# Mutating a minibinder against a plasmid stabilization protein

The target is a plasmid stabilization protein from Alphaproteobacteria, or possibly one domain of it.

Target sequence: MAGASKPLVWAPRATKDLRDIWTYFARVASIEVADKILHEIDQVTARLSDRSHLGRPRDEVKAGLRGVLAQPYTVFYRVTDTTVEIVRVLHERRDFPAVLKRDGD

Starting binder sequence: MSEDFELTPAEKRILRKAFEIGMREARRALRRALRLLRRYGLDTPEAREDVEGAIEGEVAVKRMRLIRYIRRVRRARR

Structure prediction before any mutation:
Amino acid sequence: MAGASKPLVWAPRATKDLRDIWTYFARVASIEVADKILHEIDQVTARLSDRSHLGRPRDEVKAGLRGVLAQPYTVFYRVTDTTVEIVRVLHERRDFPAVLKRDGD
Amino acid sequence: MSEDFELTPAEKRILRKAFEIGMREARRALRRALRLLRRYGLDTPEAREDVEGAIEGEVAVKRMRLIRYIRRVRRARR
């Protein structure tokens, strides 16, 4: 099939975002809630391997970036010739341009 | 879909054991990485946080994937 999947990779900063999300909810709610949040993010991001254009372009935030919603988070990613790279997972109330400009990663 | 998330006691035990194993390996990897930082004079608070975050972040990703696997196996057993 022409729609060959691309490996989904998590940039180091995105994995830190996941750790921070999990740790926060595990502390303020429960491990079960924290796991549910990770599962919801996974349901959204796992589809990007086969359907990398599901998220919309977010060039106004950073050139070449796309975003898909895993409410209340936006998953920012970019598509290369060979991969779909998850760049950040940020809460919807964050100032994305400011956060992503400081993120030199 | 969210209603199907609730984990059985057996599934919770698997996740607990996997987390313990993952954190043990993460702590081992962190100790090795911190030794390298010190050896090369790069042991700053920022470098420590970056290394710790990246290593623990990999555990978070693996936990996320294990949850998916467990739930897929549960559906296959029905």

Every structure and binding effect here is predicted by computer, and none is measured in a laboratory.

## 1. What comes of mutating binder aspartate 4 to serine and aspartate 50 to glutamate?

Asp4 sits in a loop and Asp50 in the second helix, and neither steadily touches the target. The mutant ranks worse than the starting design, which remains the incumbent. Glu50 reaches target Pro12, and binder Gly53 gains a backbone hydrogen bond to Thr15. However, binder Glu49 loses its salt bridge to target Arg19 and Glu56 stops packing there, which may outweigh the additions.

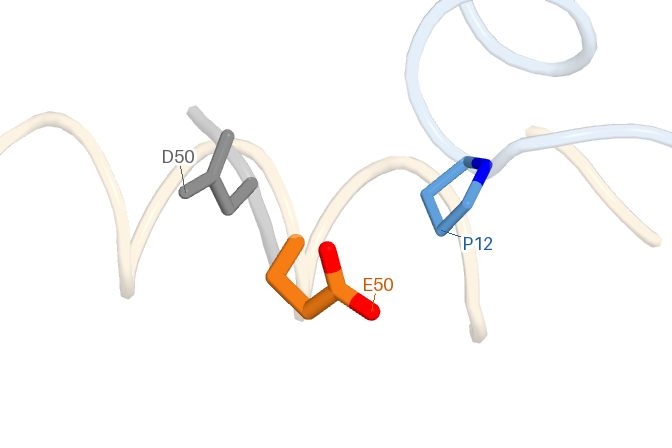
Aspartate 50 to glutamate near target Pro12, with the old binder laid onto the new pose, the old side chain gray, the new one orange and the target blue. Each close-up shows one of several predicted models, with close polar atoms joined by dashes; the text follows the consensus of the predictions, so the two can differ.

## 2. How does the binder fare with aspartate 50 to glutamate and glutamate 52 to arginine?

Asp50 has no steady partner, and neighboring Glu52 only grazes target Arg19. The ranking is essentially unchanged, and the incumbent stays. Glu50 makes no lasting contact this time, and Arg52 remains marginal, perhaps explaining why a charge reversal matters so little.

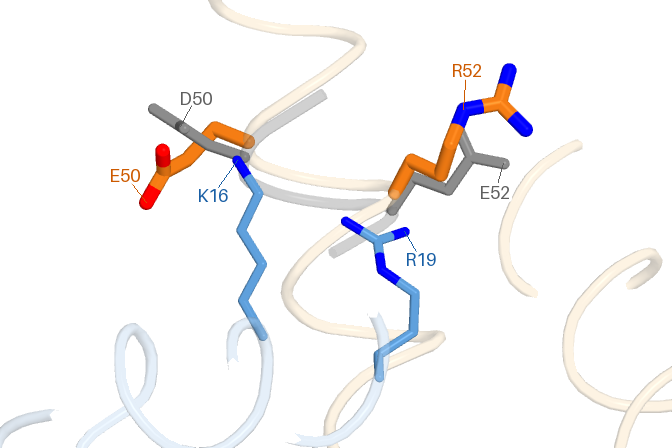
Glutamate 52 to arginine and aspartate 50 to glutamate, with target Lys16 and Arg19.

## 3. What about glutamate 49 to leucine with glutamate 56 to glutamine?

Both binder glutamates form salt bridges with target Arg19, and Glu56 also packs against it. The result is a large predicted loss, with no reliable placement of the binder. Leucine is nonpolar and glutamine is neutral, so the likely cause is the missing negative charge around Arg19, though the two mutations cannot be separated.

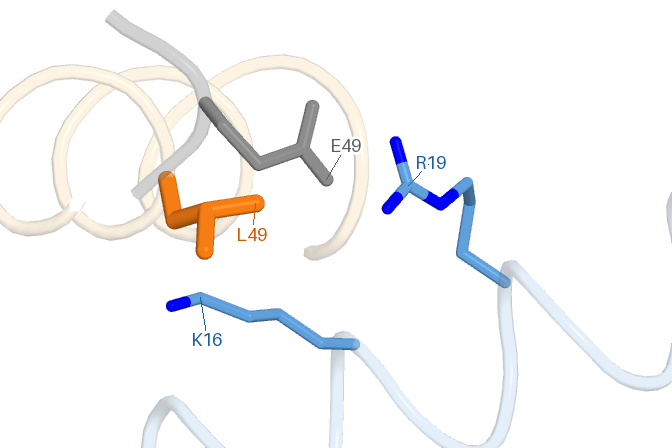
Glutamate 49 to leucine near target Lys16 and Arg19, overlaid on the earlier pose.

## 4. What follows from leucine 30 to isoleucine and glutamate 52 to arginine?

Leu30, in the binder's first helix, has no steady target contact, while Glu52 brushes target Arg19. This mutant ranks better and becomes the incumbent, carrying Ile30 and Arg52 forward. Neither residue gains a contact, so the interface does not explain the result. Isoleucine's branching might alter packing within the binder, but neither mutation is tested alone.

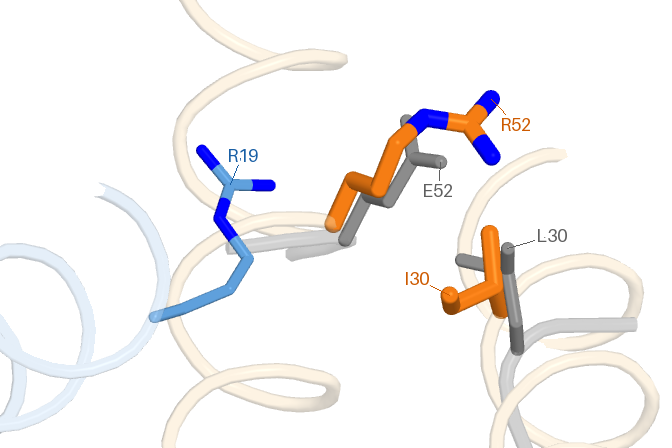
Glutamate 52 to arginine and leucine 30 to isoleucine, with target Arg19.

## 5. How do aspartate 50 to glutamate and arginine 65 to tyrosine work together?

Binder Asp50 makes no steady contact, and Arg65, farther along the second helix, lightly touches Trp10 on a target strand. The combination is computed to be strongly unfavorable and is dropped. Its bound position is too uncertain to reveal contacts, so this says little about either the longer acid or the aromatic ring by itself.

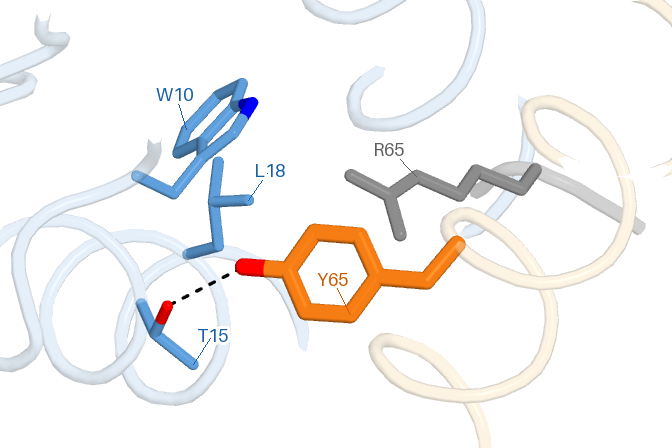
Arginine 65 to tyrosine, with target Trp10, Thr15 and Leu18.

## 6. What happens with glycine 53 to glutamine and arginine 65 to tryptophan?

Binder Gly53 faces target Thr15, Lys16 and Arg19 with only slight contact, and Arg65 skims Trp10. The mutant ranks far worse, and no convincing complex emerges. Glycine has no side chain and lets helices approach closely, so glutamine may crowd the target. The bulky tryptophan could also contribute.

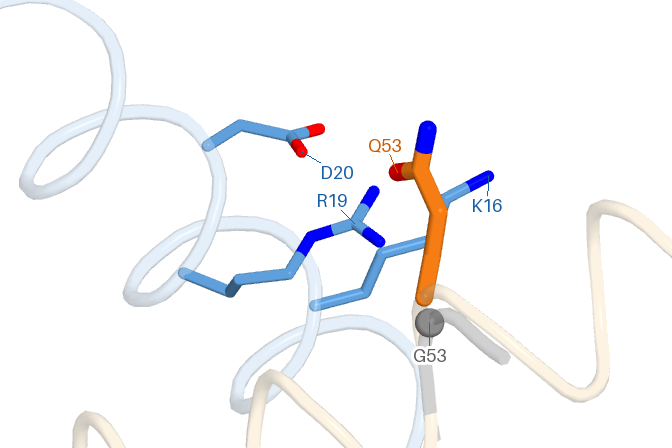
Glycine 53 to glutamine near target Lys16, Arg19 and Asp20, overlaid on the earlier pose.

## 7. What is the effect of lysine 12 to glycine with aspartate 50 to valine?

Lys12, in the binder's first helix, forms a salt bridge with target Glu32, while Asp50 has no regular partner. The mutant is predicted to bind much more weakly, in no well-defined orientation. Glycine cannot supply the charge pair, and both glycine and valine are relatively poor helix formers, so the binder's fold may suffer too.

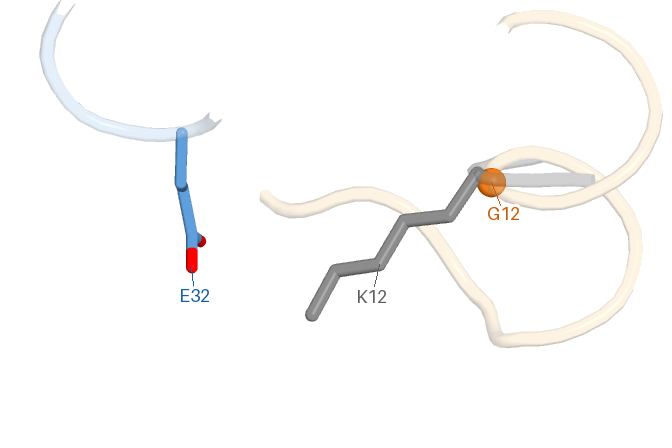
Lysine 12 to glycine near target Glu32, overlaid on the earlier pose.

## 8. How does the design respond to phenylalanine 19 to valine and valine 61 to threonine?

Binder Phe19 rests against target Trp22, and Val61 against Trp10 and Thr15. A large predicted loss follows, and the binder's placement becomes unreliable. Valine is probably too short to replace the aromatic ring, while threonine keeps valine's shape but brings a hydroxyl to a nonpolar contact. Either could contribute.

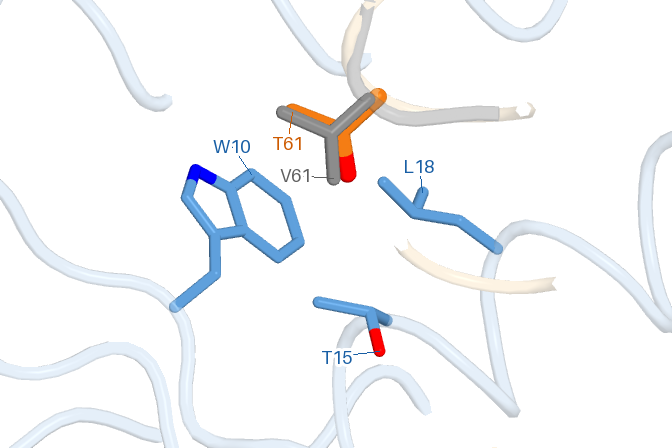
Valine 61 to threonine near target Trp10, Thr15 and Leu18, overlaid on the earlier pose.

## 9. Where do isoleucine 67 to lysine and arginine 71 to methionine lead?

Late in the second helix, binder Ile67 packs against target Asp35 and His39, and Arg71 both lies against His39 and hydrogen-bonds to it. The pair is computed to be highly unfavorable, leaving no trustworthy pose. Lysine could in principle pair with Asp35, but it may fill the space less well than isoleucine, and methionine lacks arginine's hydrogen-bond donors.

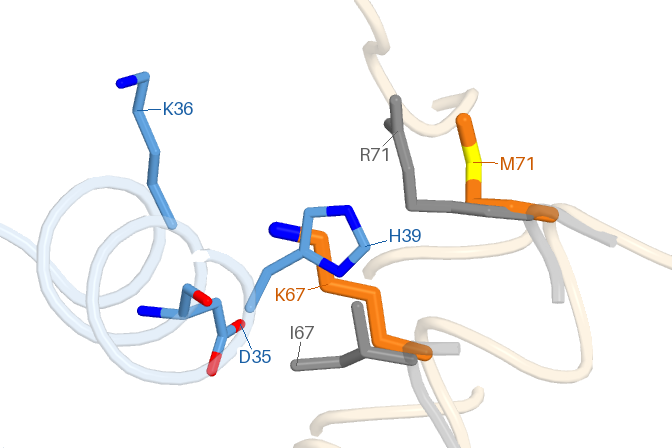
Isoleucine 67 to lysine and arginine 71 to methionine near target Asp35, Lys36 and His39, overlaid on the earlier pose.

## 10. What results from arginine 52 to aspartate with glutamate 56 to tyrosine?

Binder Arg52 just reaches target Arg19, whereas Glu56 packs against it and forms a salt bridge. The mutant ranks far below the incumbent. Asp52 now makes a salt bridge to Arg19, and Tyr56 keeps the packing, but binder Val61 loses contact with target Trp10. An acid at 52 apparently cannot stand in for one at 56, and the binder may sit differently.

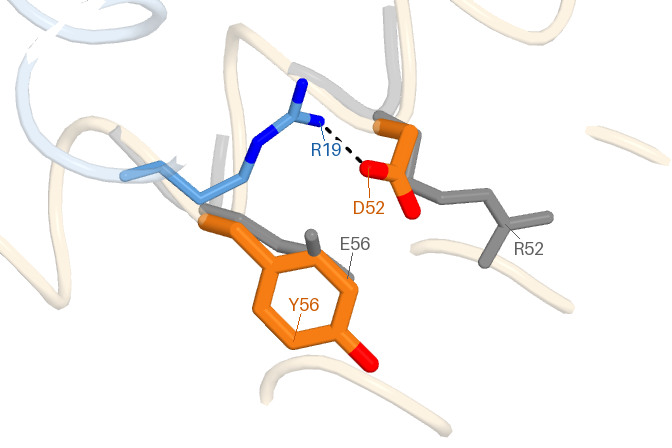
Glutamate 56 to tyrosine and arginine 52 to aspartate, with target Arg19.

## 11. What do glycine 57 to arginine and arginine 71 to isoleucine do?

Binder Gly57 lies a helical turn beyond Gly53, in glancing contact with target Thr15, Lys16 and Arg19. Arg71 packs and hydrogen-bonds with target His39. Predicted binding is much weaker, and the complex cannot be modelled reliably. Arginine at 57 would plausibly crowd and repel the target's basic residues, while isoleucine cannot keep the hydrogen bond.

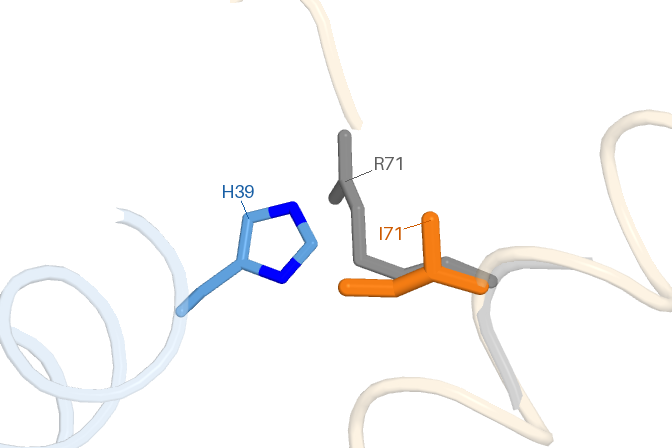
Arginine 71 to isoleucine near target His39, overlaid on the earlier pose.

## 12. And phenylalanine 5 to alanine with arginine 68 to isoleucine?

From the binder's opening loop, Phe5 lies across target Asp35, Lys36 and His39, while Arg68 forms a salt bridge with Asp42. This is a large predicted loss, without a dependable bound arrangement. Removing a broad ring and a positive charge together probably loosens the hold on this target helix.

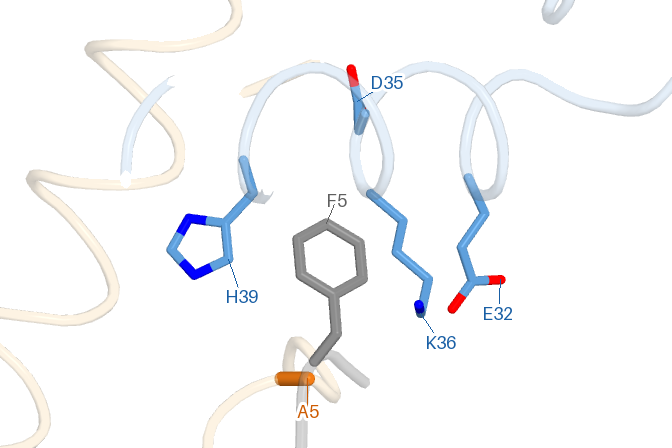
Phenylalanine 5 to alanine near target Glu32, Asp35, Lys36 and His39, overlaid on the earlier pose.

## 13. What happens on mutating arginine 63 to asparagine and methionine 64 to asparagine?

Binder Arg63 packs against target Trp22 and forms a salt bridge with Asp35. Met64 nestles among target Trp10, Leu18, Leu38 and Asp42. The mutant ranks far worse and finds no clear docking position. Short, polar asparagine seems a poor substitute for either arginine's reach and charge or methionine's flexible fit against a largely hydrophobic patch.

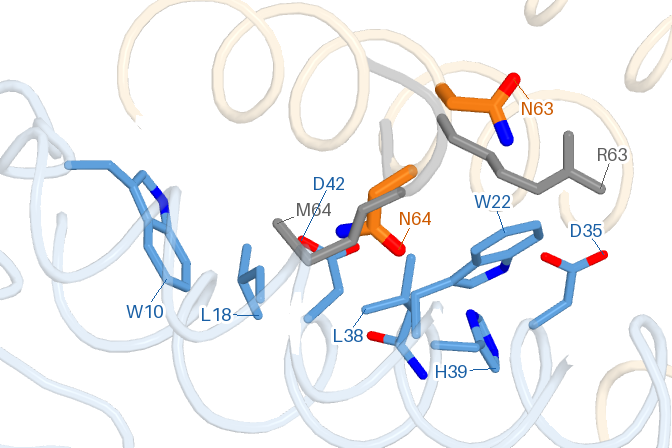
Methionine 64 and arginine 63 to asparagine near target Trp10, Leu18, Trp22, Asp35, Leu38 and Asp42, overlaid on the earlier pose.

## 14. How do lysine 12 to glutamate and glutamate 56 to asparagine fare?

Binder Lys12 pairs with target Glu32, and binder Glu56 with target Arg19. The mutations are computed to be very unfavorable, and the pose is uncertain. Glu12 would face a like charge, and Asn56 has no charge to offer. This fits the earlier losses at both positions, although each involves a second mutation.

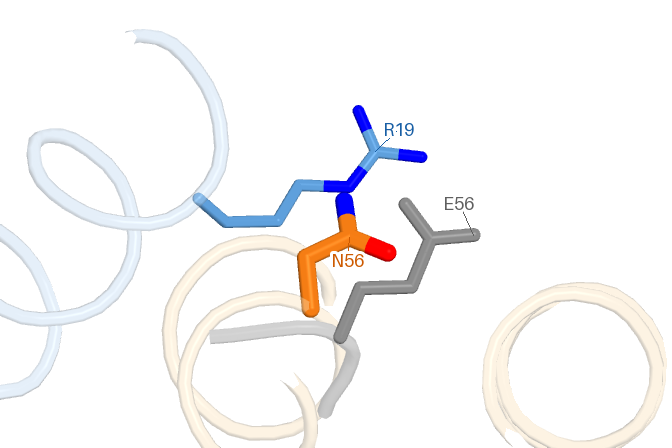
Glutamate 56 to asparagine, with target Arg19.

## 15. What comes of glutamate 49 to lysine with glutamate 58 to aspartate?

In the incumbent, binder Glu49 packs against target Lys16 and forms salt bridges with Lys16 and Arg19. Glu58 only brushes Thr15. The mutant is predicted to bind far more weakly. Lys49 has no steady target contact, while Asp58 stays as peripheral as before. The charge reversal beside a basic patch is the likelier cause, though aspartate may also weaken the helix.

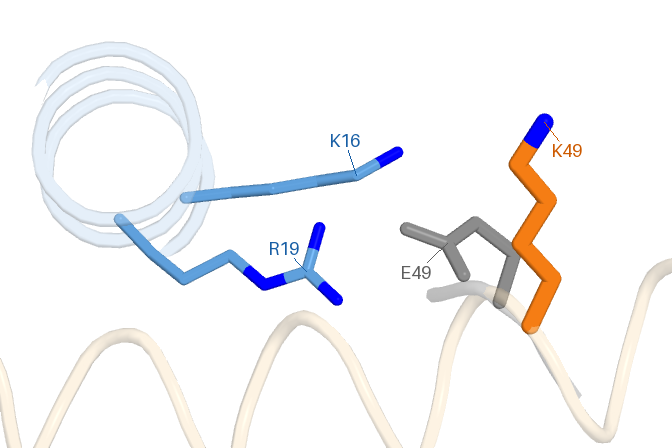
Glutamate 49 to lysine, with target Lys16 and Arg19.

## 16. What about phenylalanine 19 to valine with glutamate 58 to methionine?

Binder Phe19 packs against target Trp22, and Glu58 grazes Thr15. The outcome is a predicted loss, so the incumbent stands. Val19 no longer holds the target, and Met58 adds little. Binder Ala54 gains packing with target Pro12 and a backbone hydrogen bond to Thr15, but these apparently do not make up for the missing aromatic contact.

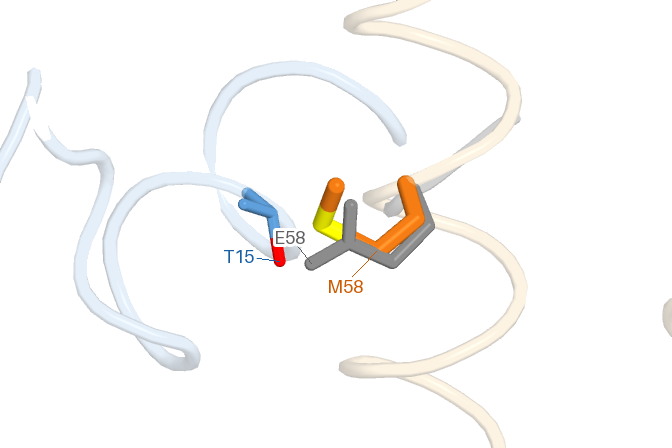
Glutamate 58 to methionine, with target Thr15.

## 17. What is the result of glutamate 58 to alanine and arginine 71 to tyrosine?

Binder Glu58 sits at the fringe by target Thr15, and Arg71 packs and hydrogen-bonds with His39. This mutant ranks worse and is set aside. Ala58 remains marginal, and Tyr71 preserves the packing but not the hydrogen bond. Every replacement of Arg71 accompanies a predicted loss, suggesting that packing alone is not enough there.

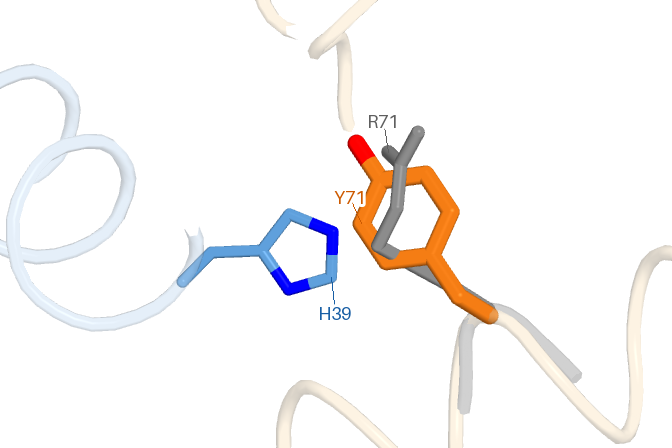
Arginine 71 to tyrosine, with target His39.

## 18. How does the binder respond to glutamate 58 to glutamine and arginine 65 to tyrosine?

Binder Glu58 lightly touches target Thr15, and Arg65 does the same at Trp10. The pair brings a predicted gain, and Gln58 and Tyr65 join Ile30 and Arg52 in a new incumbent. Tyr65 hydrogen-bonds to Trp10, while Gln58 brushes Trp10 and Thr15. The new bond plausibly helps, but the same tyrosine is part of a large predicted loss in mutant 5, so any benefit seems to depend on the accompanying residues.

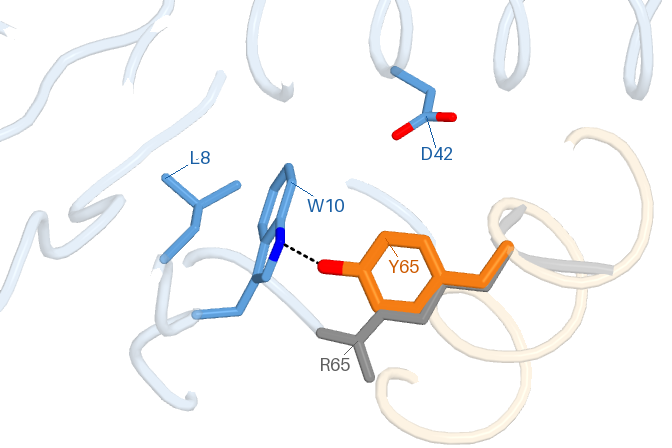
Arginine 65 to tyrosine, with target Leu8, Trp10 and Asp42.

## 19. What follows from glutamate 49 to arginine with arginine 52 to tyrosine?

Binder Glu49 packs against target Lys16 and forms a salt bridge with Arg19, which Arg52 only skims. The mutant ranks far worse, with no credible bound structure, and is not kept. As with lysine at 49, a positive charge beside basic target residues is the probable problem, though Tyr52 may share in it.

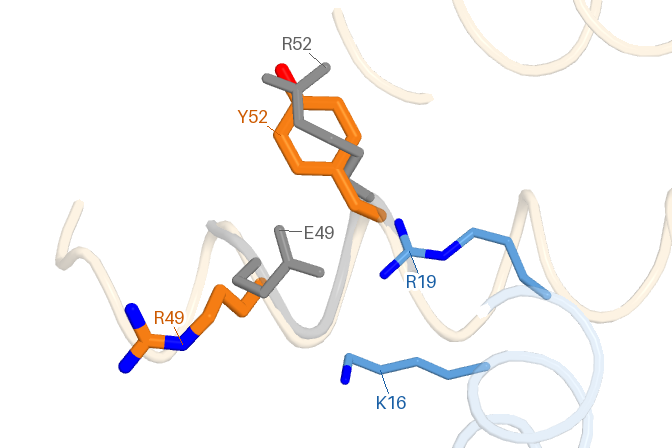
Glutamate 49 to arginine and arginine 52 to tyrosine near target Lys16 and Arg19, overlaid on the earlier pose.

## What does this target want from a binder?

The best design is mutant 18, which ranks far better than the start and has a confidently predicted interface. It carries leucine 30 to isoleucine, glutamate 52 to arginine, glutamate 58 to glutamine and arginine 65 to tyrosine.

Final binder sequence: MSEDFELTPAEKRILRKAFEIGMREARRAIRRALRLLRRYGLDTPEAREDVRGAIEGQVAVKRMYLIRYIRRVRRARR

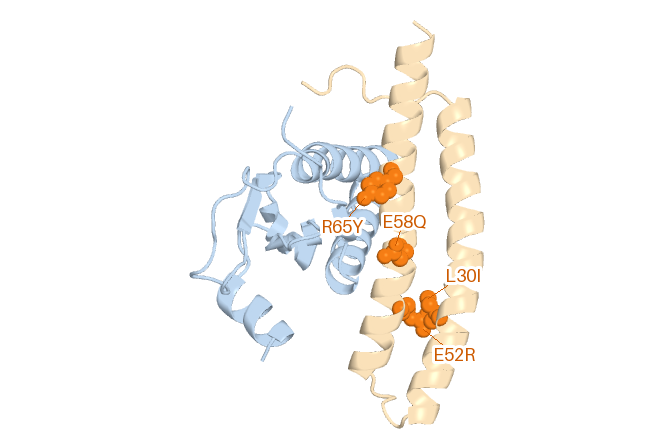
The whole final complex, with the target pale blue, the binder pale orange and the side chains that differ from the start as orange spheres.

The predictions favor a hydrophobic center flanked by complementary charges, although paired mutations leave each residue's share uncertain. At the center, binder Met64 and Val61 cover the patch around target Trp10, with Ala60 against Leu18 and Arg19. Aromatic Phe19 meets target Trp22, while Phe5 and Ile67 lie against Asp35 and His39.

Around these, the favored design places acidic Glu49 and Glu56 by the target's Lys16 and Arg19. Basic Lys12, Arg63 and Arg68 meet target Glu32, Asp35 and Asp42, respectively. Arg71 hydrogen-bonds to His39, and Tyr65, in the company of Gln58, does so to Trp10. Where the second helix passes target Thr15, it keeps small residues: Gly53, Gly57 and Ala54, whose backbone hydrogen-bonds to that threonine.

The predictions disfavor neutralizing or reversing the paired charges, shrinking the phenylalanines, making the hydrophobic contacts polar and putting long side chains in place of those glycines. The predicted gains come from positions that originally touch the target lightly or not at all, with the established contacts left intact.